Binder variants against a response regulator receiver protein

The target is a response regulator receiver protein from Pseudomonadota.

Target sequence: MMSKQVLYVEDNEDNVYMLSRRLKRKGWEVDVAFTGEDGVKMASDKAYDLILMDLSLPGIDGWQATQILRDKGVATPIIALSAHAMQEHIDQAISAGANDFDSKPVDFTRLLEKMSKLGE

Starting binder sequence: SYAERVAKRFAKIWRKIFIAGKNGYKPESVGKIIERLKSFIADLRKAGKGKNALRTSESILRLMEEIYERALAKARAQ

The predicted pose of the binder on its target:
């Protein structure tokens, strides 16, 4: 299987459209969850190669979604995405279950490098 | 099943990481997590199964080692 499958959990439709198109151009298959609840369900039901988890989600937030997945034993690599990039926020994301962290607004080149490394 | 045992073991390791983080990543706690991760990784490699658990555990081991070194440096500075 050559294609990599990513679950992108993000509630903002414009963000979803822009990033998904760029990822698809780089050969990723992209599924989208618009809520943390749907993200948990989709990541539990299908074995993705990677999850992009926006932390600022309505309902259950990305921190909670990540913790729920890890409590369930879902081991899929997770990159947390956040507008708040101070070291304490990064350490907190790792604590919740994330493998890596990246800041918003997304720098596509930097994000793609992290995705390639974790999805390998 | 093997998959269920892997999932349970993985979840236990993450619960320990979560607790360690809430307690400020004290060196003793992080050191114990590192040993558990190394043991789990070795078992996964021997079995040849659990690809996502292996990749994630290897990634987190590197992060825990970084956190451990920061925690030791902080303790030595005091």
């Amino acid at each position: 299987m050559m294609s990599k499958q990513v679950l992108y959990v993000e509630d903002n439709e414009d963000n979803v459209y822009m990033l998904s198109r760029r990822l698809k151009r780089k050969g990723w298959e992209v599924d989208v969850a618009f809520t943390g609840e749907d993200g948990v369900k989709m990541a539990s039901d299908k074995a993705y190669d990677l999850i992009l988890m926006d932390l600022s989600l309505p309902g259950i937030d990305g921190w909670q979604a990540t913790q729920i997945l890890r409590d369930k034993g879902v081991a899929t690599p997770i990159i947390a995405l956040s507008a708040h990039a101070m070291q304490e926020h990064i350490d907190q994301a790792i604590s919740a279950g994330a493998n890596d962290f990246d800041s918003k607004p997304v720098d596509f080149t930097r994000l793609l490098e992290k995705m390639s490394k974790l999805g390998e | 099943s093997y998959a269920e045992r892997v999932a349970k073991r993985f979840a236990k390791i993450w619960r320990k990481i979560f607790i360690a983080g809430k307690n400020g990543y004290k060196p003793e706690s992080v050191g114990k997590i590192i040993e558990r991760l190394k043991s789990f990784i070795a078992d996964l490699r021997k079995a040849g199964k659990g690809k996502n658990a292996l990749r994630t555990s290897e990634s987190i081991l590197r992060l825990m080692e970084e956190i451990y070194e920061r925690a030791l440096a902080k303790a030595r500075a005091q």

All structures and binding changes described here were predicted by computation, and none was checked by measurement.

With Ile67Met, predicted binding went down sharply from the starting design, which remained the baseline. Ile67, in the binder's third helix, had rested against the target's Ile94, and the mutant could not be placed reliably on the target. Methionine is also hydrophobic, but its longer, more flexible side chain may have suited that spot less well than a compact, branched one.

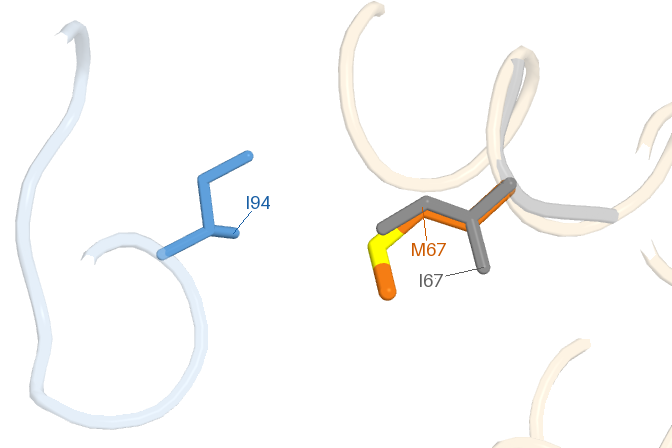
Ile67Met overlaid on the baseline pose, with the old side chain in gray, the new one in orange and target Ile94 in blue. Only one of the repeated predictions is pictured each time, with dashes for its possible hydrogen bonds; the description keeps to bonds found in a majority of the models.

For Trp14Glu, the computed verdict was strongly unfavorable. The tryptophan, in the binder's first helix, had lain against target Arg70 and Gly97. A glutamate might in principle pair with that arginine, but no dependable complex emerged, suggesting that a negative charge could not make up for the broad ring.

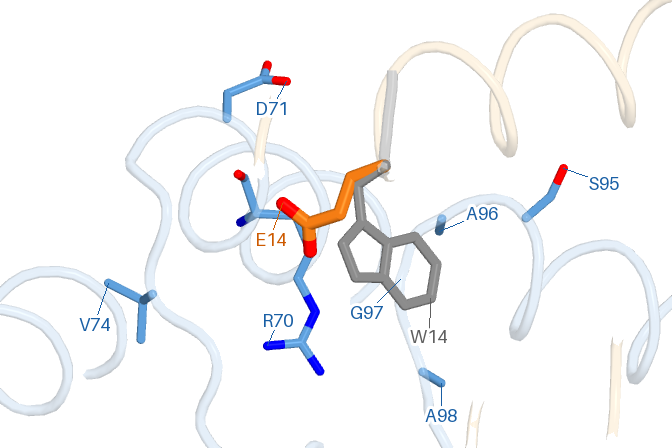
Trp14Glu overlaid on the baseline pose, near target Arg70, Asp71 and Gly97.

In the prediction, Ala7Leu + Tyr25Thr appeared to compromise binding severely. Ala7 in the first helix had sat against target Gly73, while the binder's loop residue Tyr25 only grazed target Asp91, Ile94 and Ser95. The mutant had no trustworthy placement. Leucine may have crowded the close approach to the glycine, but neither change was tried alone.

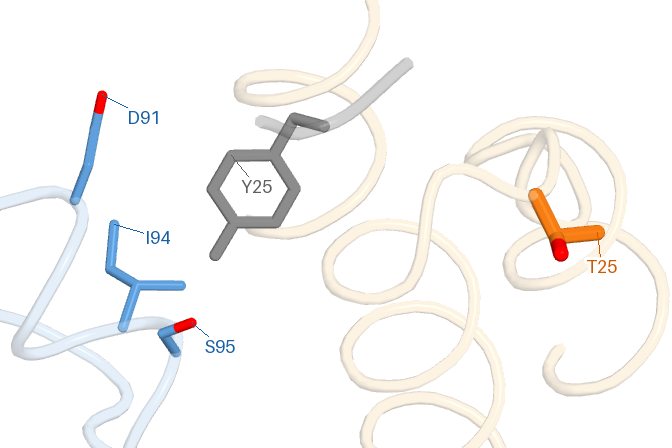
Tyr25Thr overlaid on the baseline pose, beside target Asp91, Ile94 and Ser95.

Ile60Gln was predicted to make the design bind far better, and this mutant became the baseline. Ile60 in the third helix had leaned on target Asn99, whereas the glutamine found no lasting partner. Binder Trp14 also lost its contact with target Gly97, and binder Arg55 its hydrogen bond to the target's Gly119 backbone. The contacts do not explain the gain, though an amide is plausibly a better neighbor for asparagine than a hydrocarbon is.

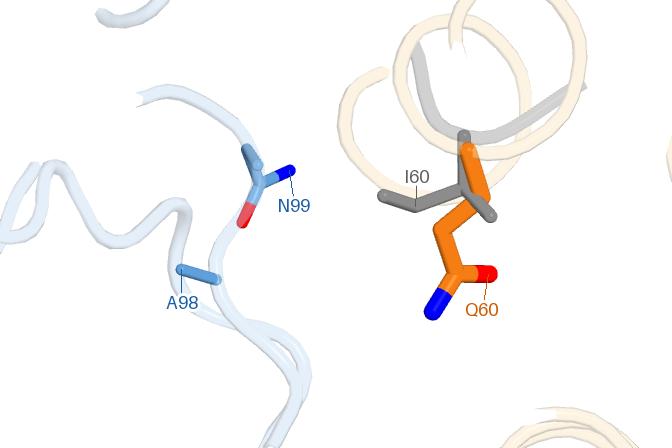
Ile60Gln with target Ala98 and Asn99.

Against this new baseline, the modelled outcome for Arg15His + Arg70His was a large loss. Binder Arg15, in the first helix, had formed a salt bridge with target Asp71 and a hydrogen bond to its backbone. The binder's own Arg70, in the third helix, had paired with target Asp91. Neither histidine held a contact, and binder Phe18 came away from target Gln67. Histidine is shorter and mostly uncharged, which probably explains the broken bridges, but the cost cannot be divided between the sites.

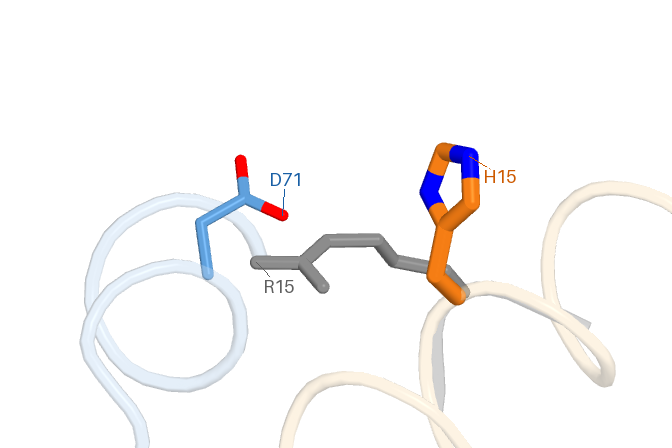
Arg15His beside target Asp71.

Predicted binding also fell steeply with Phe10Gln + Arg15Lys. Phe10, in the first helix, had covered target Arg70, Gly73, Val74 and Ala75, and the mutant yielded no convincing complex. Glutamine gives up nonpolar surface, while lysine keeps the charge facing target Asp71 but lacks arginine's hydrogen-bonding geometry. Either change could have been responsible.

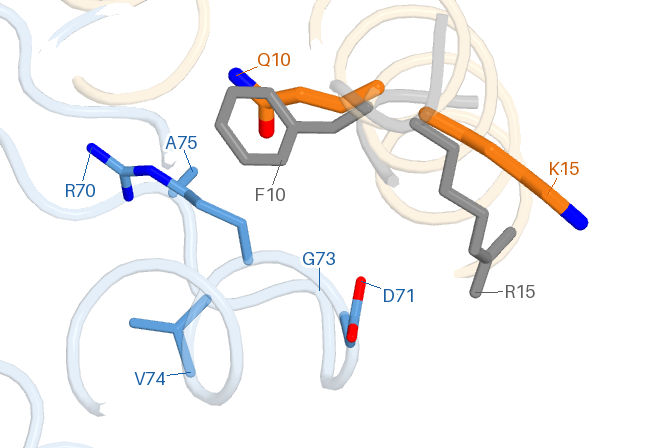
Phe10Gln + Arg15Lys with target Arg70, Asp71, Gly73, Val74 and Ala75.

The verdict on Arg55His was heavily unfavorable for computed binding. Arg55 in the third helix had lain against Glu120, the target's last residue. Histidine kept that contact and added a hydrogen bond to the backbone of target Leu118, so the contacts offer no clear cause. A positive charge may simply suit this acidic end of the target.

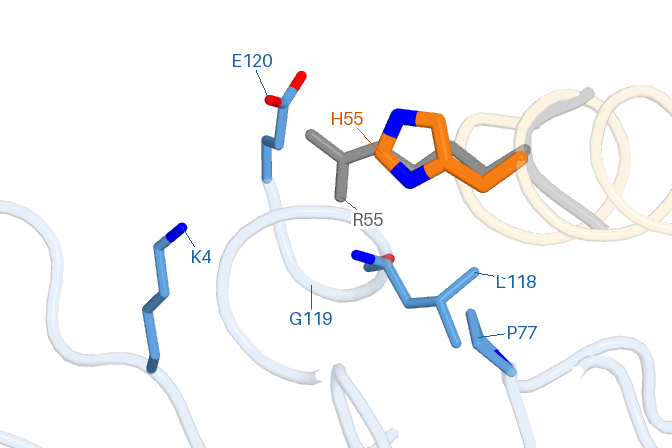
Arg55His near target Leu118, Gly119 and Glu120.

According to the model, Phe10Val + Trp14Tyr appeared to boost binding, and both changes joined Gln60 in the baseline. Valine still touched target Gly73 and Ala75 but no longer reached Arg70 or Val74. Tyrosine stayed against target Arg70, met Gly97, and exchanged the tryptophan's hydrogen bonds to the target's Ser95 and Ala96 backbone for one to Asn99. Binder Ala11 came against target Asp71, and binder Arg55 regained its bond to target Gly119. Smaller side chains may have let the first helix settle more snugly, although neither change can be credited separately.

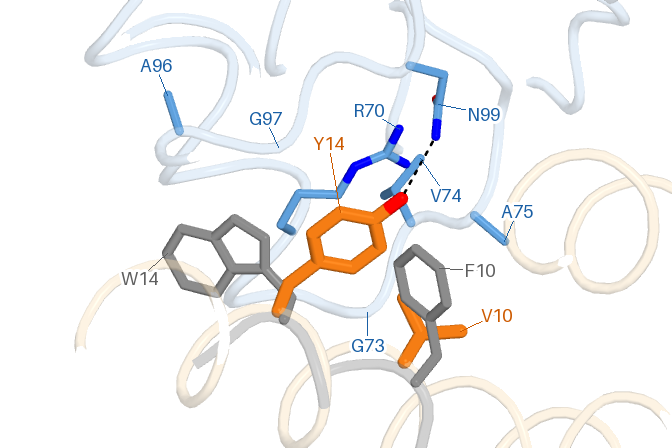
Phe10Val + Trp14Tyr with target Arg70, Gly73, Ala75, Gly97 and Asn99.

Compared with that baseline, Ser59Ala came out as a large predicted loss. The serine, in the third helix, had hydrogen-bonded to the backbone of target Asn99, and alanine made no persistent contact. Binder Asn52 and Arg55 also lost their bonds to the target backbone at Tyr48 and Gly119, respectively. One small hydroxyl thus seemed to help hold this whole stretch of helix in register.

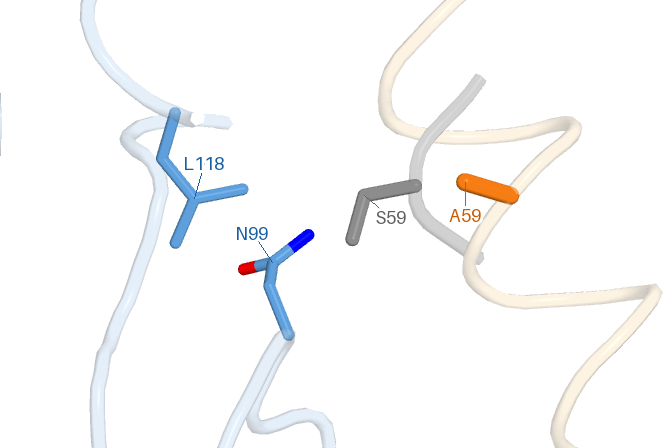
Ser59Ala with target Asn99 and Leu118.

With Thr56Trp, expected binding dropped a long way. Thr56 in the third helix had hydrogen-bonded to the backbone of target Ala75 and, through its own backbone, to target Asn99. The mutant's position on the target was left uncertain. Where a helix runs this close to its partner, there is probably no room for an indole ring.

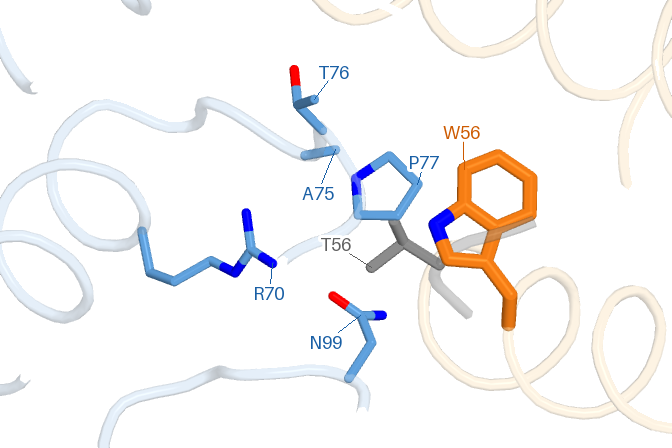
Thr56Trp among target Ala75, Thr76, Pro77 and Asn99.

For Tyr14Thr + Phe18Tyr, the predicted verdict was neutral, and the baseline was kept. Thr14 still touched target Arg70 but gave up Gly97 and the hydrogen bond to Asn99. One turn along the first helix, Tyr18 kept the phenylalanine's contact with target Gln67 and also reached Ser95. Binder Thr56 and Ser59 settled against target Asn99, while hydrogen bonds from binder Tyr25 to target Ser95 and from binder Gln60 to target Asn99, both present in the baseline by now, disappeared. The gains and losses may have roughly cancelled.

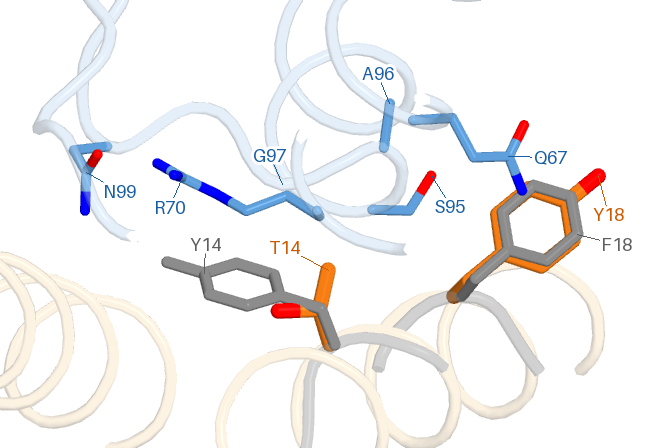
Tyr14Thr + Phe18Tyr with target Gln67, Arg70, Ser95, Gly97 and Asn99.

Phe18Tyr on its own appeared to weaken modelled binding greatly. The ring stayed against target Gln67, and the residue's backbone gained a hydrogen bond to target Ser95. Binder Tyr25 and Gln60 again lost their bonds to target Ser95 and Asn99, and new contacts, including a salt bridge from binder Arg55 to target Glu120, evidently did not compensate. Since Tyr18 had been tolerated alongside Thr14, its effect seemed to depend on that neighbor, perhaps because a smaller residue left it room to adjust.

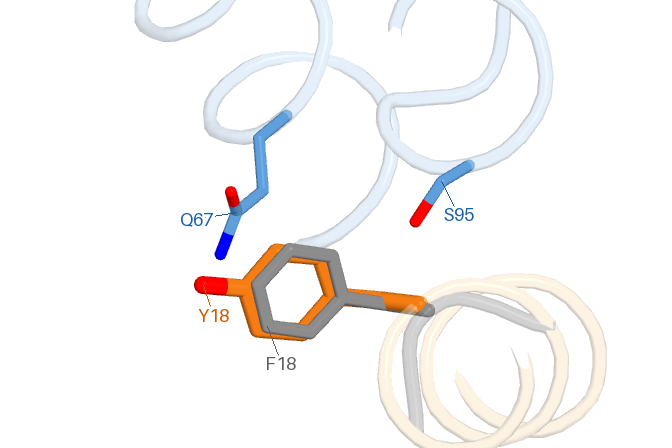
Phe18Tyr with target Gln67 and Ser95.

Asn52Trp made the design a much poorer binder in the prediction. Asn52, in the third helix, had hydrogen-bonded to the backbone of target Tyr48 while nestling against Ala75, Thr76 and Pro77. Of these, tryptophan kept only Pro77, touching target Ala47 and Asp49 instead. The extra bulk apparently could not replace a small amide fitted to the target backbone.

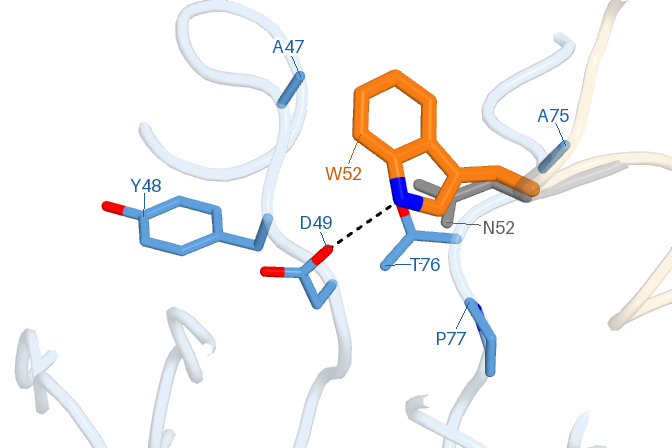
Asn52Trp with target Ala47, Tyr48, Asp49, Ala75, Thr76 and Pro77.

Relative to the baseline, the computed result for Ala7Gln + Thr56Met was a heavy loss. Gln7 still met target Gly73. Met56 touched target Ala75 but lacked the threonine's hydrogen bonds to Ala75 and Asn99, and binder Arg55 lost its bond to target Gly119. That makes position 56 the likelier culprit, without clearing position 7.

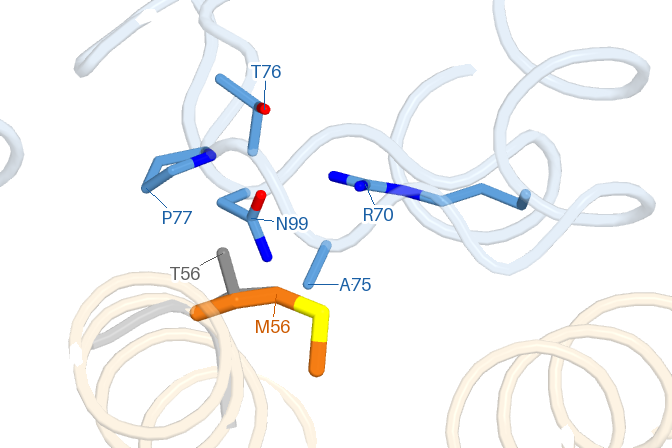
Thr56Met among target Ala75, Thr76, Pro77 and Asn99.

With Thr56Ser, predicted binding went up, and the change was carried into the baseline. Serine preserved the threonine's hydrogen bonds to target Ala75 and Asn99 and also came against target Pro77. Binder Gln60 gained a bond to the backbone of target Ala98. Dropping a methyl group while keeping the hydroxyl probably allowed a closer fit, consistent with the poor showing of the mutants carrying tryptophan or methionine here.

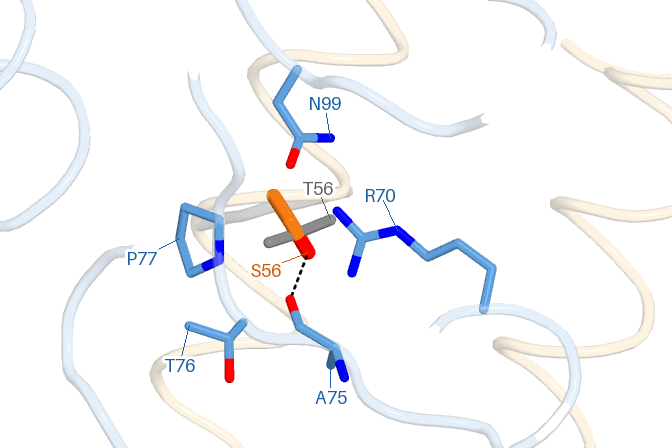
Thr56Ser among target Ala75, Thr76, Pro77 and Asn99.

The modelled verdict on Ala7Thr + Ile17Lys was very unfavorable. Both sites lie in the first helix, where Ala7 had abutted target Gly73 and Ile17 had only brushed target Ile94 and Ser95. No reliable bound arrangement was found. Threonine may have been too bulky beside the glycine, or lysine may have disturbed the binder's own packing, but the pair did not separate these possibilities.

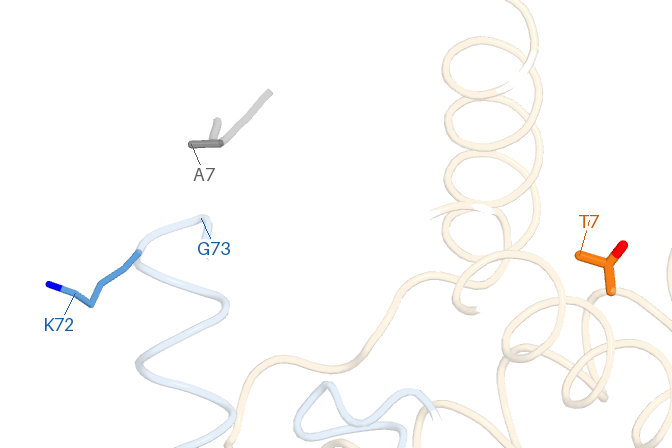
Ala7Thr overlaid on the baseline pose, beside target Lys72 and Gly73.

Gln60Arg appeared to damage predicted binding badly. In the baseline, Gln60 hydrogen-bonded to target Asn99 and the Ala98 backbone. Arginine bonded to the backbone of target Gly97 instead and lay against target Asn99 and Arg70, bringing two positive charges together. The binder shifted, making new third-helix contacts with target Asp91 and Ile94 while its Ala7 and Val10 lifted off the target's Gly73 and Ala75 patch. Charge repulsion and extra length were both plausible causes.

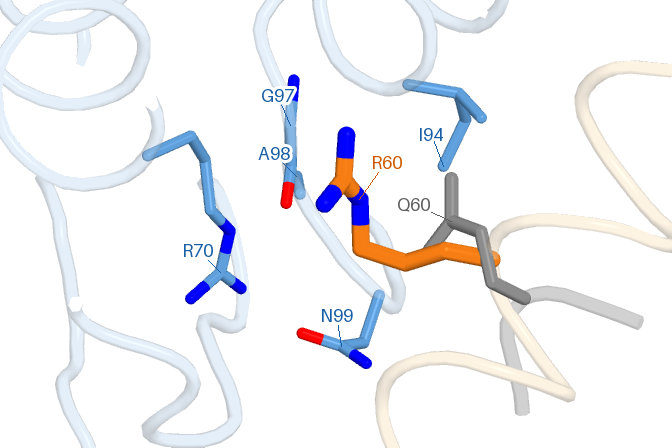
Gln60Arg with target Arg70, Ile94, Gly97, Ala98 and Asn99.

Ile67Met + Arg70Lys was predicted to make the design bind far worse. Met67 lost the isoleucine's contact with target Ile94 and only skimmed target Asp91. Binder Arg70 had rested on target Gln87 and formed a salt bridge with Asp91, but lysine sustained neither interaction. Ile67Met had already fared poorly alone in the starting design, so the lysine's share of the loss was uncertain.

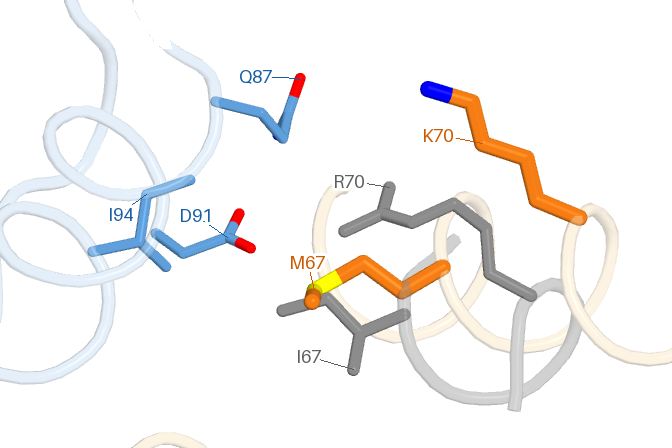
Ile67Met + Arg70Lys with target Gln87, Asp91 and Ile94.

The best design overall carried Phe10Val + Trp14Tyr + Thr56Ser + Ile60Gln. Its predicted binding was far better than that of the starting design, and its interface was modelled with confidence.

Final binder sequence: SYAERVAKRVAKIYRKIFIAGKNGYKPESVGKIIERLKSFIADLRKAGKGKNALRSSESQLRLMEEIYERALAKARAQ

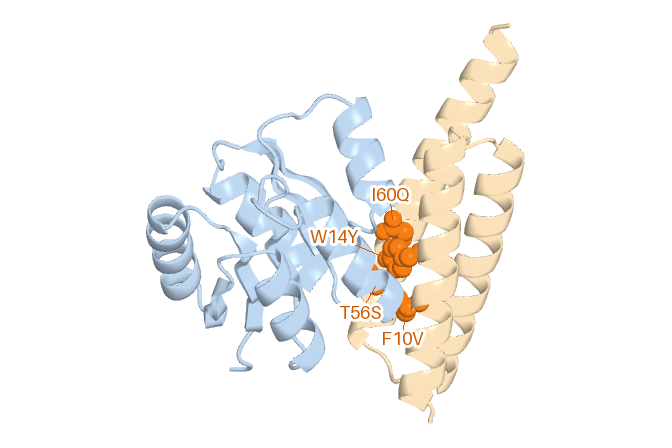
The whole final complex, with the target in pale blue, the binder in pale orange and the side chains that differ from the start as orange spheres.

Taken together, the predictions favored compact polar side chains where the binder's third helix meets the target's loops. Binder Asn52, Ser56, Ser59 and Gln60 hydrogen-bonded to the target backbone at Tyr48, Ala75, Asn99 and Ala98, respectively. Farther along, the preferred design kept hydrophobic Leu63 and Ile67 against target Ile94. On the first helix, the favored combination was a small Ala7 and a modest Val10 by target Gly73, Tyr14 lying on target Arg70 and bonding to Asn99, and Phe18 against target Gln67. Binder arginines at 15, 55 and 70 faced the target's acidic Asp71, Glu120 and Asp91, although only Arg55 was changed in isolation.

On the binder, the predictions argued against bulk at 52 or 56, removal of the hydroxyl at 59, arginine or isoleucine at 60, methionine at 67, glutamate at 14, and tyrosine at 18 alongside Tyr14. Larger residues at 7 and replacements for the arginines at 15 and 70 also looked risky, though that evidence came only from double mutants.